The target is a SKP1-like protein from flowering plants: MAASSSSSSKSTSGKIVKLKSSDNKTFEVEVAAAVQCGTLNNMIEEGYGNDAIPLPNMDGKTLGMVLEWCKKHVNEKVSKDELSRFEDEFMEVDQADLYDLLMAANYLVIPGLLDRVFKRFADMIQGKQPEEIRQIFNIKNDFSPEEEEELRKNNAWKFV

The starting design is an 85-residue minibinder: GKANLQMAVLDEDGNVLVIASTEIDVDDDDYDDYDIFVFRYKSSSGKIYYVLAILTKNDDDDEDAVLSDEQLKESAKKAVKLLKQ

In silico complex, binder last:
């Protein structure tokens, strides 16, 4: 058996990593997409990419959405216009999904996704009155006016 | 006018998990110098989180309106304590 030189191989093309969600769903994704996640990039560099990488704080629905985002952003065949439309449509999800994406983007270290999710929350707040914001986020106004003022006093005193 | 939106997400124990900030447009007449929103969120996995959102107006020179990360964390912990009582 003759060993071939490894320096002549394109070993990165088509290389796959396996990810396992908290609900035991397995995903196979190209390394190029996975390394969009700073956390996964670090794990792969440390040698964990040969086995399925467990992601115990993320269910399969959220992981699937995150991987869709990552795949779209590494695809060089996607125009800037198509990417912009993709991002806008990607953020048309319910609040529970937005919070799950926020946590996932923070945990996996995906700055572009984190920024876009946060911008979506900001867009929901922009131009709204405080009571409208409470309705949008389904806040049942659990604080009395006195409790709200207590929170404001505590923050204001720390600023002075 | 402009305002800074700062958000913190905490777990049930009050540990700060996420902080973020950005700038948004607000109607100056509708807001005080700042407004605070605290709410509870239940994740798809069933875990409970608390979210603190603070809007601080960018009047002229608002050098002290924006919380430091430490101030934001402290305020978030106090708000969670109030919600639990």

The site is mostly helical. The binder lays its strands across a hydrophobic surface that includes the target's Tyr99, Met103, Phe118, Ile125, Ile133 and Phe137, with polar residues such as Asp100 and Gln126 around it, while the binder's helix meets the target near Asn154. All structures and rankings here are predictions, and none has been checked by experiment. Mutated residues always belong to the binder, and the residues they touch belong to the target.

The first variant has valine in place of Met7, which rests against Phe118 and Phe121, and methionine in place of Ala65, a loop residue that grazes Phe159. It ranks lower than the start, and no reliable binding arrangement emerges. Valine may be too short to reach the two rings, but the loop mutation could also be responsible.

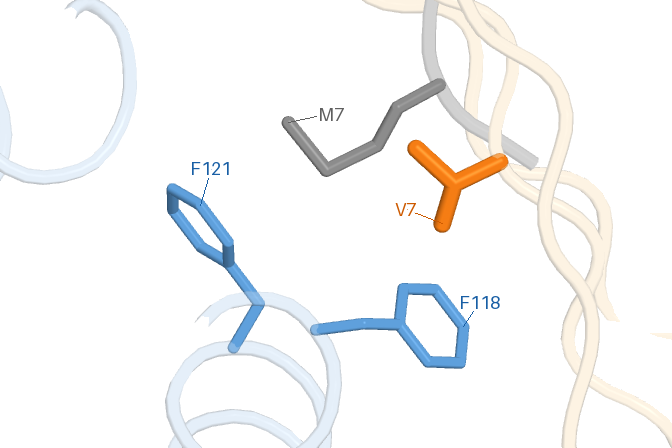
Valine in place of Met7 near Phe118 and Phe121, with the old side chain gray, the new one orange and target residues blue. In every panel, a dashed line is a polar contact in that particular model; the text goes by what most predictions agree on, which may be fewer bonds.

Next come two mutations in strand 3: methionine in place of Val38 and phenylalanine in place of Tyr41. Val38 touches Phe143, while Tyr41 lies against Ala96 and Tyr99 and hydrogen-bonds to Asp100 and the Ala96 backbone. The pair ranks lower. The binder's placement becomes uncertain, so there are no new contacts to show which mutation is at fault.

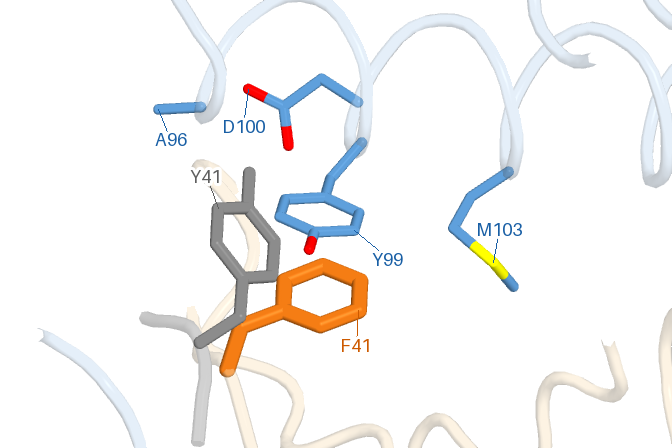
Phenylalanine in place of Tyr41, with the target's Ala96, Tyr99, Asp100 and Met103.

Leucine in place of Lys47 alters a strand 4 residue that only brushes Asn57. The ranking is about the same, and the start remains the best design so far. The leucine finds no lasting partner, and the binder shifts, gaining some contacts and losing others in what looks like an even trade.

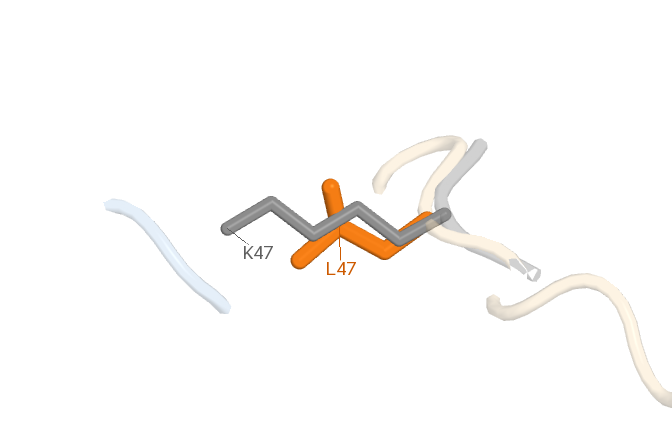
Leucine in place of Lys47, with the old binder superimposed on the new pose.

Tryptophan in place of Phe39 enlarges a strand 3 ring that sits among Tyr99, Phe137 and Ile139. This variant ranks far higher and becomes the best design so far. Tryptophan keeps the packing against Phe137 and Ile139 and forms a hydrogen bond to Tyr99. The likely reason is that indole offers both a broad nonpolar face and an NH donor, which suits a hydrophobic patch bordered by a tyrosine. The binder's Phe37 also gains contact with Ile139, and its Asp25 adds a backbone hydrogen bond to Gln126.

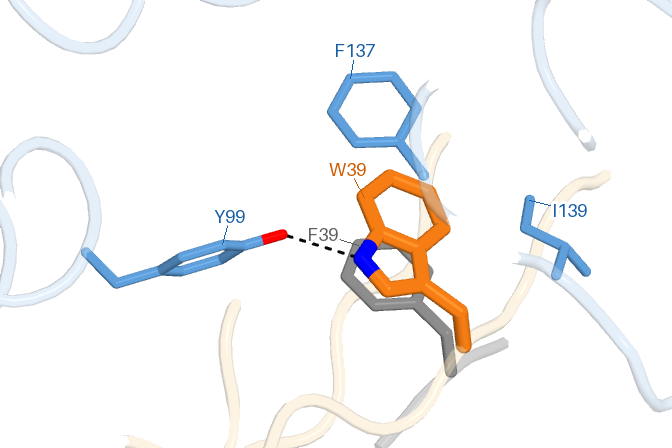
Tryptophan in place of Phe39, beside the target's Tyr99, Phe137 and Ile139.

With Trp39 carried forward, the next variant puts glutamine in place of Phe37, whose ring contacts Pro130, Ile133, Arg134 and Ile139. It ranks far lower and cannot be placed on the target with confidence. A flexible, polar amide is probably a poor substitute for a ring in these largely nonpolar surroundings.

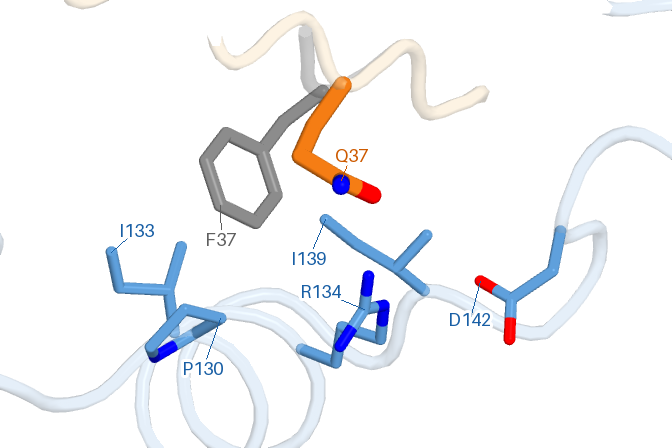
Glutamine in place of Phe37, overlaid on the earlier pose near the target's Pro130, Ile133, Arg134 and Ile139.

In the binder's helix, alanine goes in place of Ser75, which hydrogen-bonds to Asn155. The ranking hardly moves, and serine stays. Alanine loses the bond and only skims Asn155, suggesting that this bond contributes little, as is common when water can supply the same interaction.

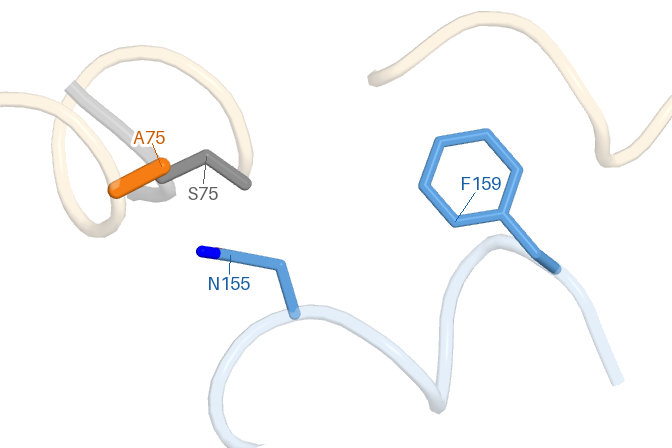
Alanine in place of Ser75, with the target's Asn155 and Phe159.

Valine in place of Ile36, a strand 3 residue touching Leu151, is paired with proline in place of Asp62, a loop residue with no regular target partner. The variant ranks about level, and neither mutation is kept. Valine still reaches Leu151 and proline stays out of the interface, which may be why so little changes.

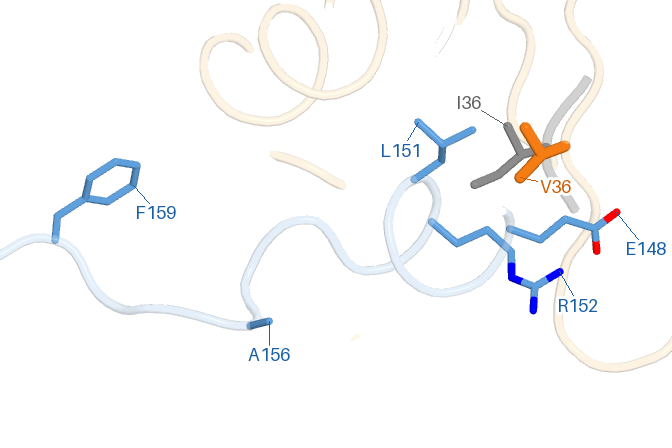
Valine in place of Ile36, near the target's Leu151, Arg152 and Phe159.

Aspartate in place of Ile36 then brings a charge to that same contact with Leu151. Again the ranking is essentially unchanged, so isoleucine remains. Aspartate also lies against Leu151, and the position appears not to require a hydrophobic side chain.

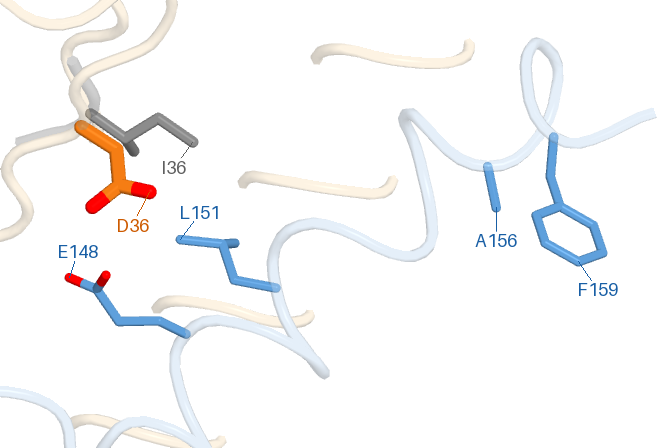
Aspartate in place of Ile36, near the target's Glu148, Leu151 and Phe159.

The next mutation is aspartate in place of Tyr34, a strand 3 residue that leans on Phe159 in the best design so far. This one ranks lower. Aspartate makes only a glancing contact with Arg152, and the lost aromatic packing seems to outweigh a new salt bridge between the binder's Lys78 and Glu150.

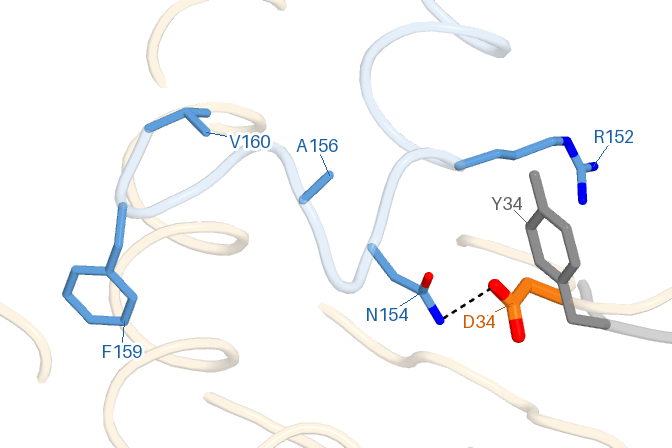
Aspartate in place of Tyr34, with the target's Arg152, Asn154 and Phe159.

Strand 4 then receives glutamate in place of Tyr49, which covers Met103, and phenylalanine in place of Leu55, which touches Ile125. The result ranks far lower, with no dependable model of the complex. A charge against Met103 could be costly, as could a bulky ring beside Ile125, but the two effects cannot be separated.

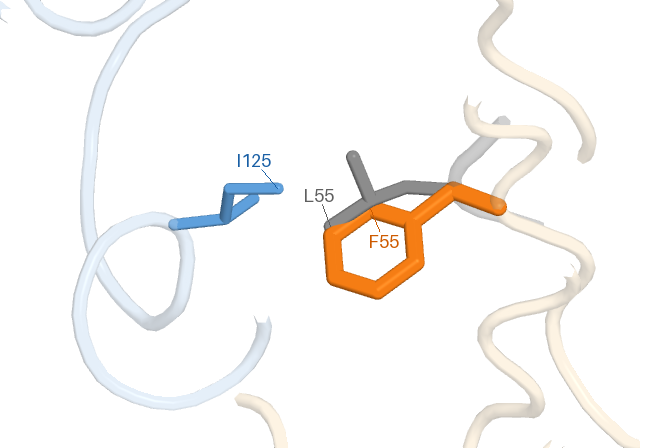
Phenylalanine in place of Leu55, next to the target's Ile125.

Phenylalanine in place of Asp33 changes a loop residue that touches Val160 at the target's C terminus. The variant ranks lower. The ring still meets Val160, but the binder's Asp30 loses Gln129, and its Tyr31 loses both Pro130 and a hydrogen bond to the Lys128 backbone. Aspartate may help the loop hold a shape that presents these neighbors to the target.

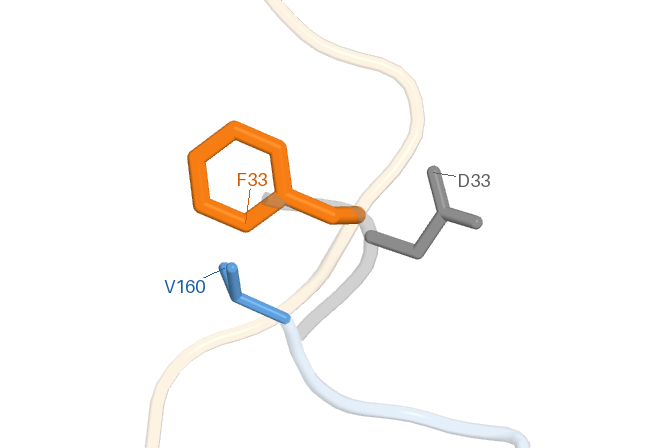
Phenylalanine in place of Asp33, next to the target's Val160.

Another variant combines leucine in place of Asp62, outside the interface, with lysine in place of Leu82, a helix residue against Phe143, Glu150 and Leu151. It ranks about the same and is set aside. Leu62 makes no consistent contact, while Lys82 lies against Phe143 and Glu147, its long carbon chain perhaps standing in for leucine.

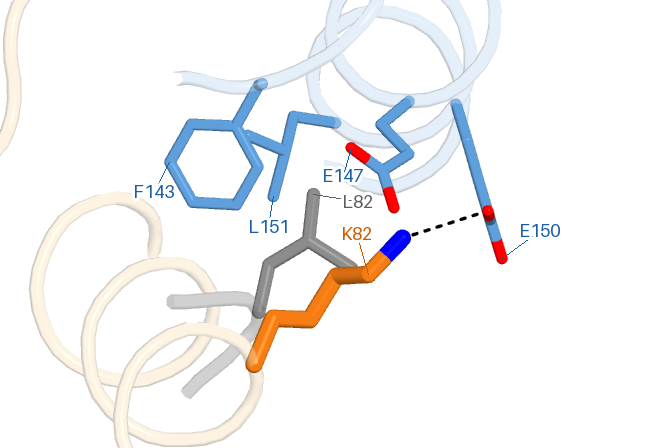
Lysine in place of Leu82, among the target's Phe143, Glu147, Glu150 and Leu151.

Methionine in place of Ala20, a strand 2 residue touching Phe118, comes together with aspartate in place of Ile36, beside Leu151. The combination ranks higher, and both mutations are carried forward. Methionine reaches Leu102 and Leu114 as well as Phe118, whereas Asp36 only grazes Leu151 and Asn155. The binder's Tyr34 also gains a hydrogen bond to Asn155. Since Asp36 alone makes little difference in the same background, the gain probably comes from methionine filling hydrophobic space that alanine leaves empty.

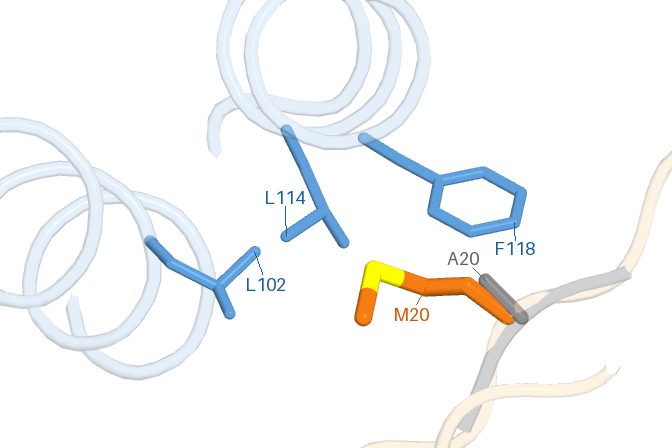
Methionine in place of Ala20, with the target's Leu102, Leu114 and Phe118.

Tyrosine in place of Met20 is then tried with serine in place of Trp39. Met20 contacts Leu102, Leu114 and Phe118, and Trp39 bonds to Tyr99 while resting on Phe137 and Ile139. This variant ranks lower. The binder shifts, tyrosine retains only Phe118, and serine makes just a hydrogen bond to the Phe137 backbone. Both positions lose packing, so either could account for the drop.

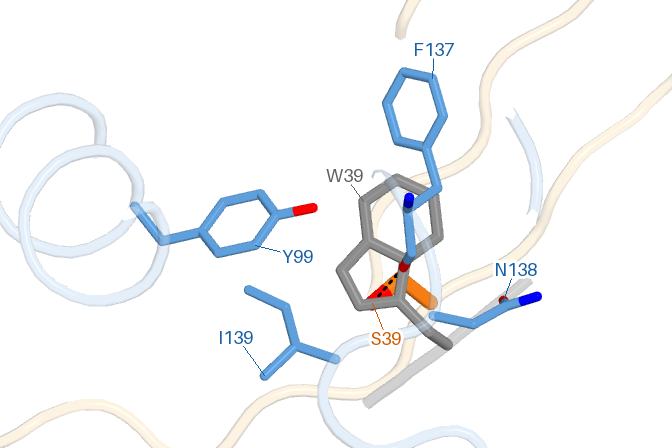
Serine in place of Trp39, near the target's Tyr99, Phe137 and Ile139.

Valine in place of Tyr41 shrinks a strand 3 residue that, in the best design so far, simply lies against Tyr99. It ranks higher and is kept. Valine preserves that contact, while the binder's Ser43 gains a hydrogen bond to Asp100 and its Ser44 pairs backbone to backbone with Ala96, though a few contacts elsewhere are lost. A smaller, strand-favoring side chain may let the adjoining loop settle closer to the target.

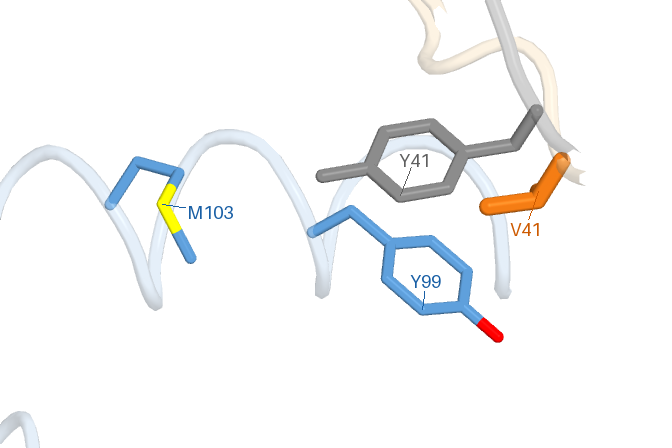
Valine in place of Tyr41, beside the target's Tyr99 and Met103.

That variant is the best overall. It carries Met20, Asp36, Trp39 and Val41, ranks far higher than the start, and has a confidently predicted interface.

Its sequence is: GKANLQMAVLDEDGNVLVIMSTEIDVDDDDYDDYDDFVWRVKSSSGKIYYVLAILTKNDDDDEDAVLSDEQLKESAKKAVKLLKQ

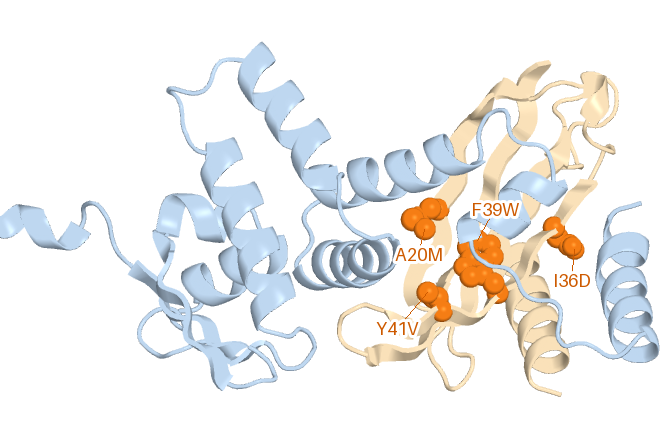
The final complex, with the target pale blue, the binder pale orange and side chains that differ from the start as orange spheres.

For this target, the predictions favor a sheet whose nonpolar side chains are sized to fit the helical surface. The clearest preferences are an aromatic ring at binder position 37, against Pro130 and Ile133, and tryptophan at 39, where it can both pack and hydrogen-bond to Tyr99. They also favor a long, flexible hydrophobic residue at 20, reaching Leu102 and Phe118, and a compact valine at 41, with nearby serines bonding to Asp100. Tyr34 and Asp33 are worth keeping. So are Met7, Tyr49 and Leu55, although the evidence for those comes only from paired mutations.

Binder positions 36, 47, 62, 75 and 82 tolerate the substitutions tried. The changes to avoid, by these predictions, are polar or charged replacements for the interface aromatics and a bulky ring at loop position 33.